# An antibody Fv against a ribonuclease P protein

The target is the protein component of ribonuclease P from Microbacteriaceae, part of the enzyme that trims the 5′ ends of precursor tRNAs. The site spans two helices, the loops that follow them and a little of one strand. Every structure and binding effect described here is predicted by computation, and none is measured in a laboratory.

Target sequence: MLTRANRIIAGSDYRRVSRRGRRTAGKFAVVSVVSPSTAGVPRFGFIITRKIGGAVVRNRVRRRMKAIARSLVDQGMPARDVVVRALPAAVSADWASLHHEIEAAAMGSMK

Starting antibody: VH: EVQLVQSGAEVKKPGASVKVSCKASGYTFTDYTISWVRQAPGQRLEWMGYINLLWDITKYNEKFTGRVTITRDTSASTAYMELSSLRSEDTAVYYCARRPLAFSSPSSSREDYWGQGTLVTVSS VL: DIQMTQSPSSLSASVGDRVTITCRASQDISEMLNWYQQKPGKAPKLLLYYAKTLESGVPSRFSGSGSGTDYTLTISSLQPEDFATYFCQQWLSAPYTFGGGTKVEIK

In silico complex, binder last:
């Protein structure tokens, strides 16, 4: 369960991170990262469109990505703004591969 | 070969402190988290805390926050756990275990290597 | 803190029996759960992670199931080497709490 303090809510923040962020395109997601976060804490936003599937499928993908984000915040990560855009392959991803891809992009070096 | 080698068994009196070492080899030390877990005789495993070696971030189980300190010596590839104000109920085997970070391993969700354990006995 | 309640605390079974061990979390842990085997005098050994994913080298008679708050470890045909204590651990949120364990004794 990802708390409100660790969520990107405002559309302007989504656009800023998507446009200015360091982008990593993986198998399951496109991850955009801005460091440091203007909020001083790690924050995550998720983009899960109808291209992913119906409402049930999108909610499942969202739940999995939110759980990964909560785990990353709790395991100690830098204060970054991270937007995760799901790709169709995320629907059938195994947990370990999905977690690995998002963690590597969110917590890796910004150099 | 990945190894975590812990310091030897210790006998302590109540009120003393103990510092257990965990020397890592066979991998890049700073790409991992080191967790400390203890087990009193016949009891469940109890997570004590970790150090994320990449970001130098520590986190403690609040049960131990006033008494536990986790540190590292990167040049020696060694993590330490110090427990102060020892009581008889702190008698336990203390384990270190590493957890991969995602960019070092695809399986970052699990402690993949454990130390052999260090018995700490607290008796008067 | 997320509480992990494990049952039974012990059981006795015969070689070949199907054994089921349950673990209940005090809140939804989204399958962020590991299962460990521990033999006397040894460090824990990981069996499953992400609730259902078998660690490399672990026999296929071990399987995991569950979601949300309720999780199960199953040994489909108990072998003599499976005499051990089994623990679950959640890793969604610190403190990363363990279940109380289930001691499996072979008759």
């Amino acid at each position: 369960m990802l708390t409100r303090a660790n969520r990107i809510i405002a559309g302007s923040d989504y656009r800023r991170v998507s446009r200015r962020g360091r982008r990593t395109a993986g198998k399951f997601a496109v991850v955009s990262v801005v460091s440091p976060s203007t909020a001083g804490v790690p924050r995550f936003g998720f983009i899960i469109t109808r291209k992913i599937g119906g409402a049930v499928v999108r909610n499942r993908v969202r739940r999995r990505m939110k759980a990964i984000a909560r785990s990353l915040v709790d395991q100690g990560m830098p204060a970054r703004d991270v937007v995760v855009r799901a790709l169709p392959a995320a629907v059938s991803a195994d947990w370990a591969s999905l977690h690995h891809e998002i963690e590597a992009a969110a917590m890796g070096s910004m150099k | 070969e990945v190894q975590l080698v812990q310091s030897g068994a210790e006998v302590k009196k109540p009120g003393a402190s103990v510092k257990v070492s965990c020397k890592a080899s066979g991998y890049t030390f700073t790409d991992y988290t080191i967790s400390w877990v203890r087990q009193a005789p016949g009891q469940r495993l109890e997570w004590m805390g970790y150090i994320n070696l990449l970001w130098d971030i520590t986190k403690y189980n609040e049960k131990f926050t006033g008494r536990v300190t986790i540190t590292r010596d990167t040049s020696a590839s060694t993590a330490y756990m110090e427990l102060s104000s020892l009581r008889s109920e702190d008698t336990a085997v203390y384990y270190c275990a590493r957890r991969p970070l995602a960019f070092s391993s695809p399986s970052s969700s699990r402690e993949d290597y454990w130390g052999q354990g260090t018995l700490v006995t607290v008796s008067s | 803190d997320i509480q992990m309640t494990q049952s039974p605390s012990s059981l006795s079974a015969s070689v070949g029996d199907r054994v089921t061990i349950t673990c209940r979390a005090s809140q939804d842990i989204s399958e962020m759960l590991n299962w460990y085997q521990q033999k006397p005098g040894k460090a824990p050994k990981l069996l499953l992670y992400y609730a259902k994913t078998l660690e490399s080298g672990v026999p296929s008679r071990f399987s995991g199931s569950g979601s949300g708050t309720d999780y199960t470890l199953t040994i489909s045909s108990l072998q003599p080497e499976d005499f051990a204590t089994y623990f679950c651990q959640q890793w969604l949120s610190a403190p990363y709490t363990f279940g109380g364990g289930t001691k499996v004794e072979i008759k």

Numbering runs sequentially along each chain, with no antibody numbering scheme. Antibody residues are marked heavy-chain or light-chain, and all others belong to the target. Each step is compared with the baseline, the best design up to that point.

## Light-chain CDR1 and heavy-chain CDR2

What happens with heavy-chain p.Trp55Tyr / light-chain p.Met32Tyr? Computed binding goes up, and the pair enters the baseline. Heavy-chain Trp55 lies against the target's Pro78 and Met107; tyrosine keeps Pro78 and hydrogen-bonds to Arg80 and the Met107 backbone. Light-chain Met32 touches the target's Ala67, Ile68 and Ser71, while tyrosine also reaches Trp95 and His99, hydrogen-bonding to the histidine. Both positions seem to suit a ring with a polar tip, though their shares of the gain cannot be separated.

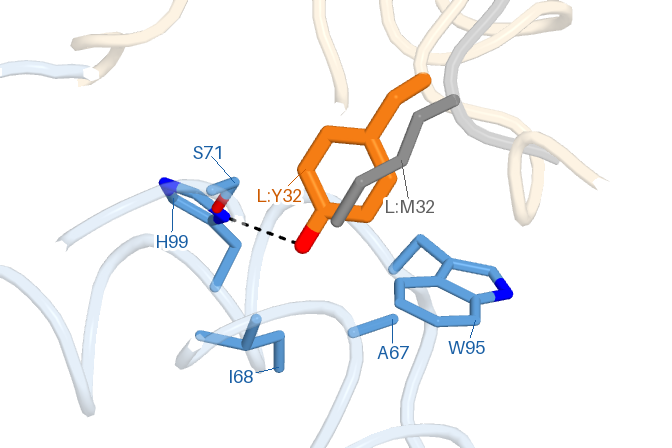
Light-chain p.Met32Tyr beside the target's Ala67, Ile68, Ser71, Trp95 and His99, with the old side chain gray, the new one orange and target residues blue. Each close-up shows one of several predicted models, with close polar atoms joined by dashes; the text counts only contacts that most of the models share.

How does light-chain p.Tyr32Leu compare? Predicted affinity is lower, so tyrosine stays. Leucine retains only the target's Trp95, giving up Ala67, Ile68, Ser71 and the His99 hydrogen bond. It is probably too short to bridge the helices, and it has no hydroxyl to offer.

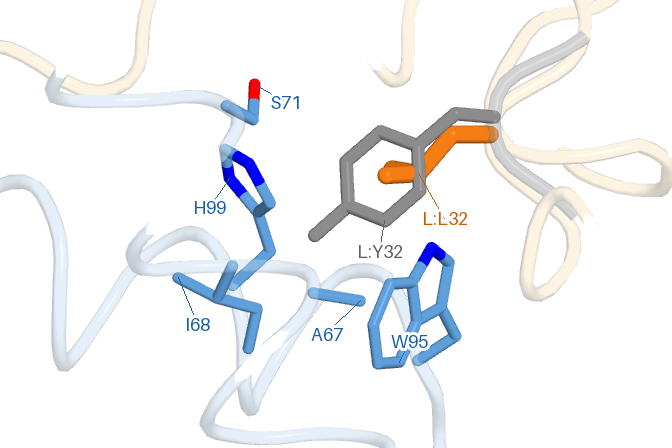
Light-chain p.Tyr32Leu with the target's Ala67, Ile68, Ser71, Trp95 and His99.

What about light-chain p.Tyr32Arg / p.Leu92Phe? The result is a large predicted loss, and both are discarded. The baseline's tyrosine spans the helices and its leucine rests on the target's Ala67 and Arg70, but the variant has no reliable binding pose. A buried charge or a crowding ring could be responsible.

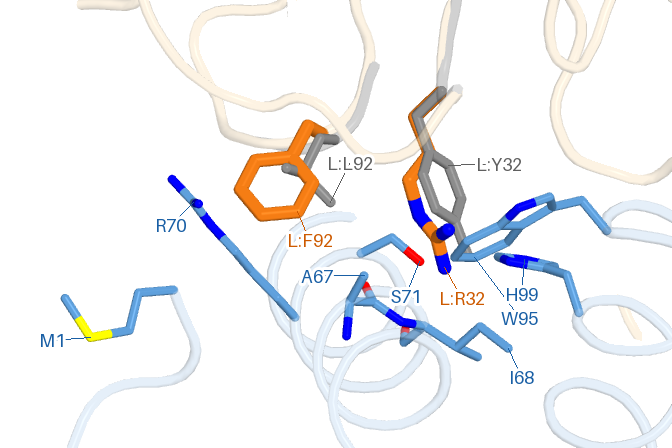
Light-chain p.Tyr32Arg / p.Leu92Phe laid onto the earlier design's pose, near the target's Ala67, Arg70, Trp95 and His99.

What does heavy-chain p.Tyr55Met do? Predicted affinity decreases sharply, leaving the baseline as it is. Methionine cannot reproduce tyrosine's hydrogen bonds to the target's Arg80 and Met107 backbone, and the complex cannot be modelled with confidence. The original tryptophan holds a pose without those bonds, so the flat aromatic ring beside Pro78 probably matters too.

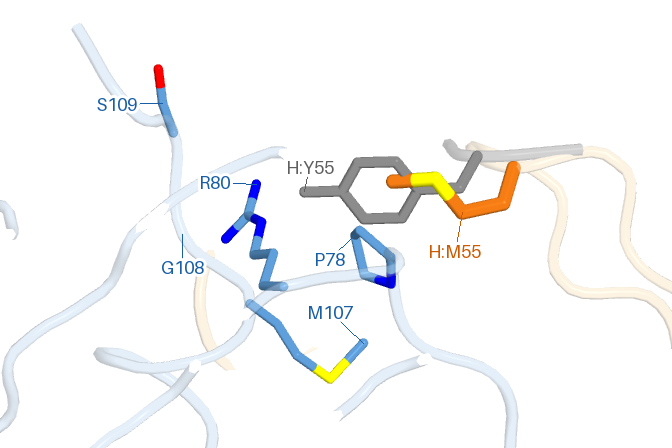
Heavy-chain p.Tyr55Met with the target's Pro78, Arg80 and Met107.

## Along the target's helices

How does light-chain p.Ser30Phe fare? It is predicted to boost binding and joins the baseline. Serine only grazes the target's Ala67 and Trp95, whereas phenylalanine settles against both. With no other replacement involved, covering this nonpolar patch is the likely explanation.

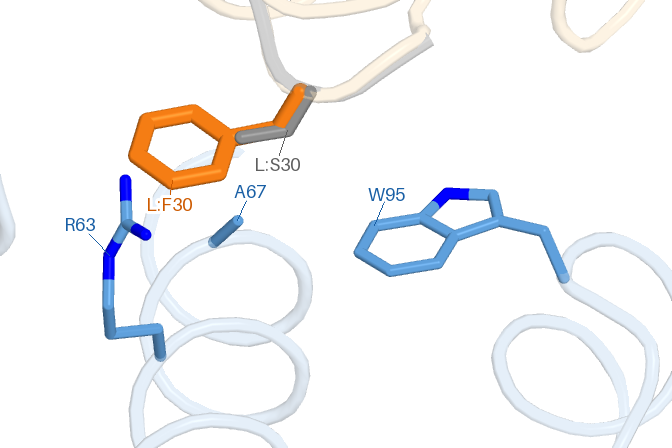
Light-chain p.Ser30Phe with the target's Arg63, Ala67 and Trp95.

Does heavy-chain p.Phe103Tyr make a difference? Computed binding is essentially unchanged, and phenylalanine remains. The old ring brushes the target's Met107, while the new one lies against Ala104, Met107 and Gly108. Elsewhere, heavy-chain Lys59 gains a salt bridge to the target's Asp74. Why these additions bring no benefit is unclear.

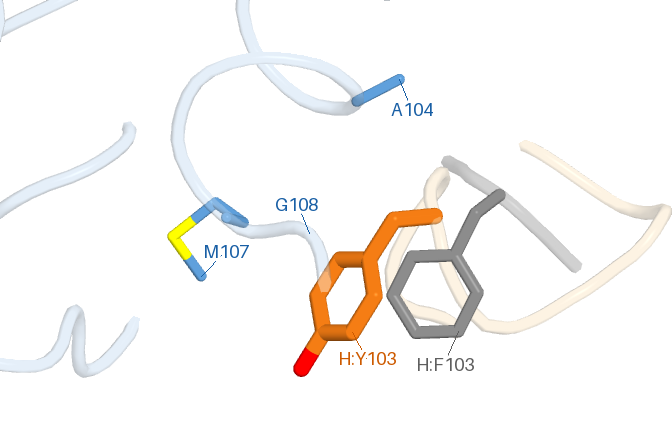
Heavy-chain p.Phe103Tyr with the target's Ala104, Met107 and Gly108.

And heavy-chain p.Ser105His? Predicted affinity holds about level, so it is not adopted. Serine's backbone hydrogen-bonds to the target's His100, but histidine makes no lasting contact, and heavy-chain Ala102 also loses its bond to His100. The heavy-chain Lys59 salt bridge and closer contact between heavy-chain Phe103 and the target's Met107 may compensate.

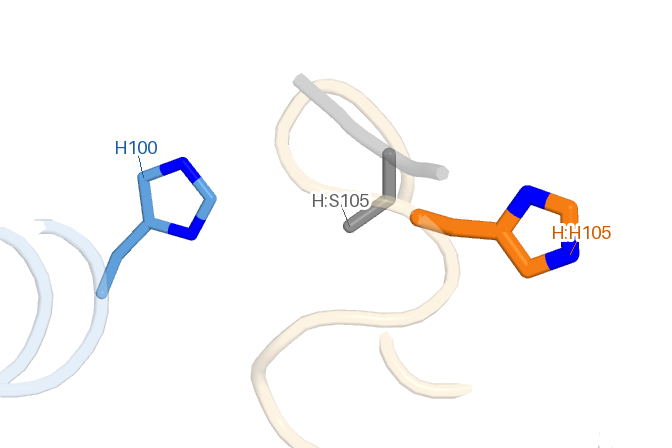
Heavy-chain p.Ser105His near the target's His100.

What follows from light-chain p.Trp91Leu / p.Leu92Asp? Computed binding goes down steeply, and neither is kept. In the baseline, the tryptophan leans on the target's His99 and the leucine on Ala67; the variant yields no dependable pose. Shrinking one nonpolar side chain and charging its neighbor may remove too much of the surface that meets the helices.

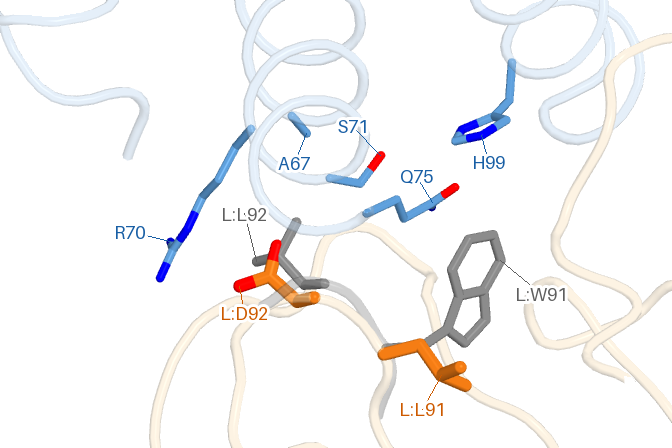
Light-chain p.Trp91Leu / p.Leu92Asp laid onto the earlier design's pose, near the target's Ala67, Arg70 and His99.

How about light-chain p.Tyr32Glu / p.Trp91Leu? This step gives a predicted loss, and the baseline stands. Glutamate hydrogen-bonds to the target's Trp95 and His99 but abandons Ala67, Ile68 and Ser71. Leucine loses tryptophan's contact with His99 and merely skims Ser71. Hydrogen bonds apparently do not make up for the missing rings. A pose survives here with light-chain Leu91, which casts suspicion on the previous step's aspartate without proving it responsible.

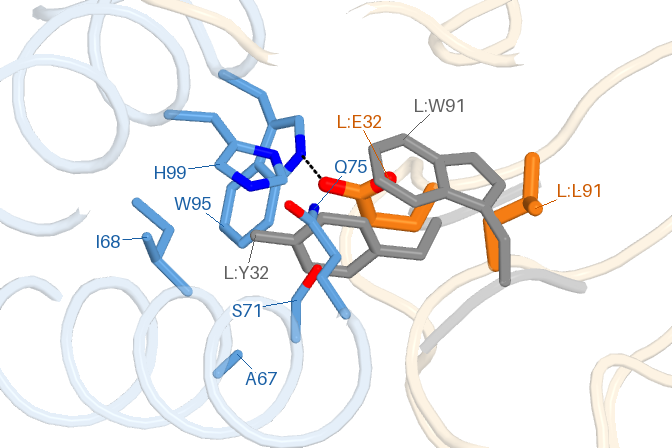
Light-chain p.Tyr32Glu / p.Trp91Leu with the target's Ala67, Ile68, Ser71, Trp95 and His99.

## Around the target's Asp74, Gly76 and Met107

What comes of heavy-chain p.Asn52Tyr / p.Ser107Asp? Predicted affinity is far lower, and the pair is dropped. The asparagine sits lightly against the target's Gln75, Gly76 and Met107, and the serine just reaches His100. No trustworthy pose emerges after the replacements. Tyrosine may not fit beside the loop, or aspartate may be repelled by the target's Glu103, but the contacts cannot decide this.

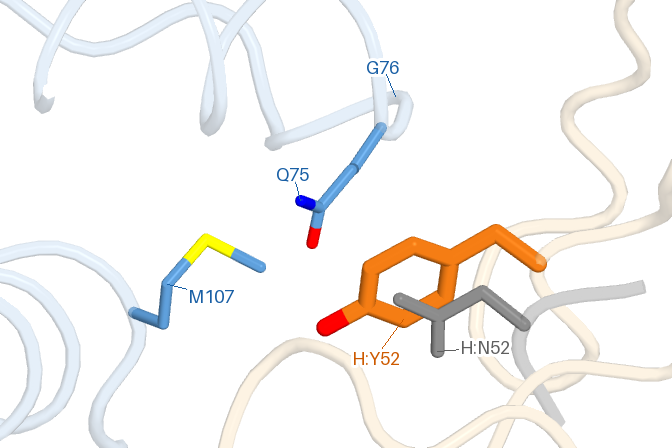
Heavy-chain p.Asn52Tyr with the target's Gln75, Gly76 and Met107.

Where does heavy-chain p.Leu101Phe / light-chain p.Tyr96Phe lead? Predicted affinity increases, and both go into the baseline. Heavy-chain Leu101 hardly meets the target's Glu103, whereas phenylalanine rests on Met107, a good partner for an aromatic ring. The light-chain replacement trades a hydrogen bond to the target's Asp74 backbone for packing against that residue. That bond appears dispensable in this pairing, though either replacement could account for the gain.

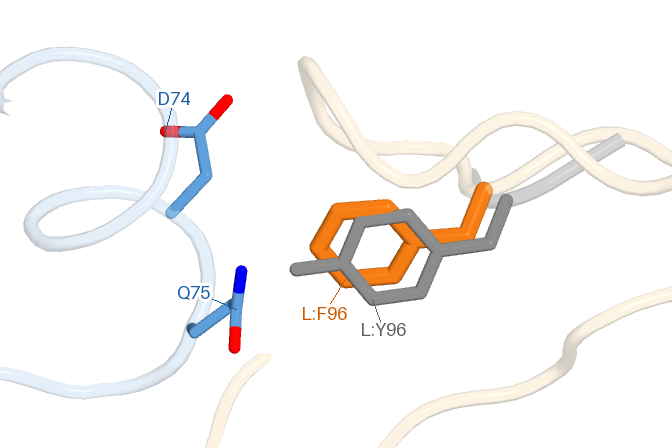
Light-chain p.Tyr96Phe with the target's Asp74 and Gln75.

Does heavy-chain p.Ile57Leu matter? Computed binding stays about the same, and isoleucine is retained. Isoleucine covers the target's Gly76, Met77 and Pro78, and leucine keeps all but the proline. This spot seems to accept either branching pattern.

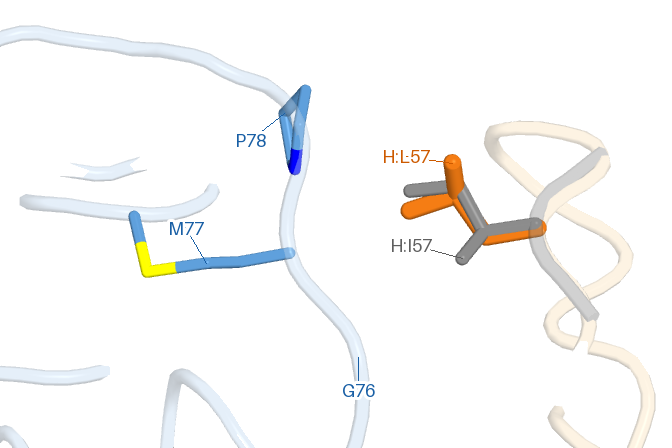
Heavy-chain p.Ile57Leu with the target's Gly76, Met77 and Pro78.

## The light chain beside the target's Arg70 and Trp95

What is the effect of light-chain p.Tyr50Ser / p.Ser93Asp? The pair is predicted to diminish binding greatly and is set aside. Tyrosine lies against the target's Ala96 and His99, hydrogen-bonding to the latter, while its serine replacement scarcely reaches Ala96. Light-chain Ser93 only skirts the target's Arg70 and Asp74; aspartate forms a salt bridge with Arg70 but brings negative charge close to Asp74. Heavy-chain hydrogen bonds to the target's Arg80 and His100 also disappear. The lost ring and the repulsion may both outweigh the new bridge.

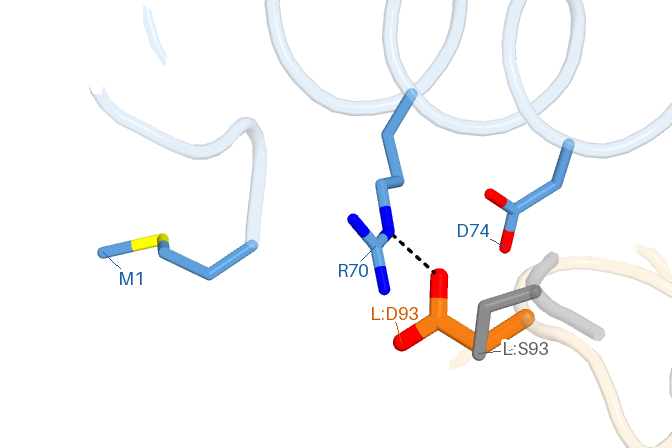
Light-chain p.Ser93Asp with the target's Arg70 and Asp74.

How does light-chain p.Leu92Arg / p.Ser93Ile turn out? Computed binding goes down a long way, so the baseline holds. Arginine leaves leucine's place on the target's Ala67 and touches Met1 instead. Isoleucine presses on Arg70 but lacks serine's hydroxyl, and light-chain Glu31 loses contact with the target's Trp95. Positive charge may be unwelcome so near Arg70, although neither replacement is tested alone.

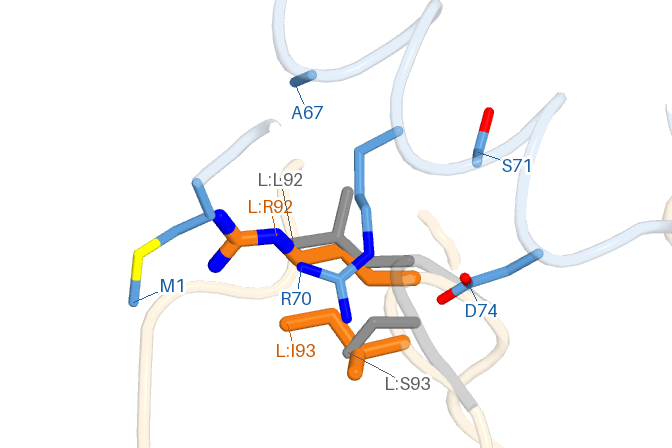
Light-chain p.Leu92Arg / p.Ser93Ile with the target's Met1, Ala67, Arg70 and Asp74.

What does light-chain p.Glu31Phe / p.Thr53Asn bring? There is a predicted gain, and the pair is carried forward. Phenylalanine lies against the target's Trp95 as glutamate does, but offers an aromatic face in place of a charge. Asparagine lightly touches Ala96, where threonine has no stable contact. New hydrogen bonds also link light-chain Tyr32 to the target's Trp95 and light-chain Ser93 to its Arg70. Ring-to-ring contact is a plausible contributor, but the credit belongs to the pair.

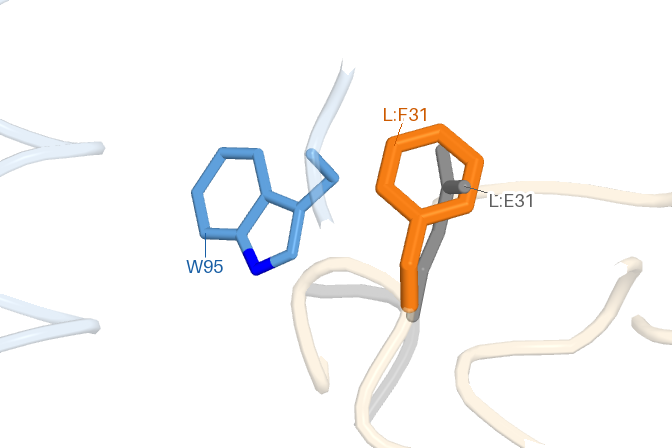
Light-chain p.Glu31Phe with the target's Trp95.

## The interface as a whole

The best design combines heavy-chain p.Trp55Tyr / p.Leu101Phe with light-chain p.Ser30Phe / p.Glu31Phe / p.Met32Tyr / p.Thr53Asn / p.Tyr96Phe. Its predicted affinity is far higher than the starting antibody's, and its interface is modelled with confidence.

Final antibody: VH: EVQLVQSGAEVKKPGASVKVSCKASGYTFTDYTISWVRQAPGQRLEWMGYINLLYDITKYNEKFTGRVTITRDTSASTAYMELSSLRSEDTAVYYCARRPFAFSSPSSSREDYWGQGTLVTVSS VL: DIQMTQSPSSLSASVGDRVTITCRASQDIFFYLNWYQQKPGKAPKLLLYYAKNLESGVPSRFSGSGSGTDYTLTISSLQPEDFATYFCQQWLSAPFTFGGGTKVEIK

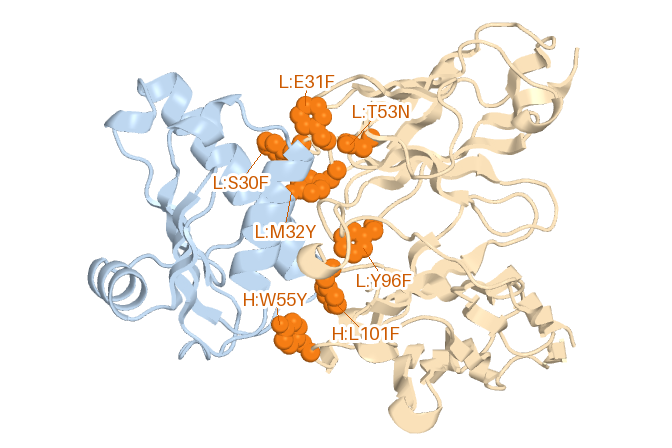
The whole final complex, with the target pale blue, the antibody pale orange and side chains that differ from the start shown as orange spheres.

The predictions favor aromatic coverage of the target's Ala67, Ile68, Trp95 and His99. Light-chain Tyr32 bridges the helices with both packing and hydrogen bonds, and light-chain Phe30 covers Ala67 and Trp95. Light-chain Phe31, Tyr50 and Trp91 also look worth keeping, though their evidence comes from paired replacements.

Around the target's Pro78, Arg80 and Met107, the predictions favor a hydrogen-bonding ring at heavy-chain 55, with phenylalanine at heavy-chain 101 nearby and isoleucine or leucine at heavy-chain 57. Beside the target's Ala67, Arg70 and Asp74, the favored design keeps leucine at light-chain 92 and a small, neutral serine at light-chain 93, with phenylalanine at light-chain 96.

The changes to avoid, as modelled, are nonaromatic side chains at light-chain 32 or heavy-chain 55, and the combinations that put charge at light-chain 92 or 93 or pair bulk at heavy-chain 52 with an acid at heavy-chain 107. A new salt bridge or a wider footprint does not by itself guarantee a predicted gain.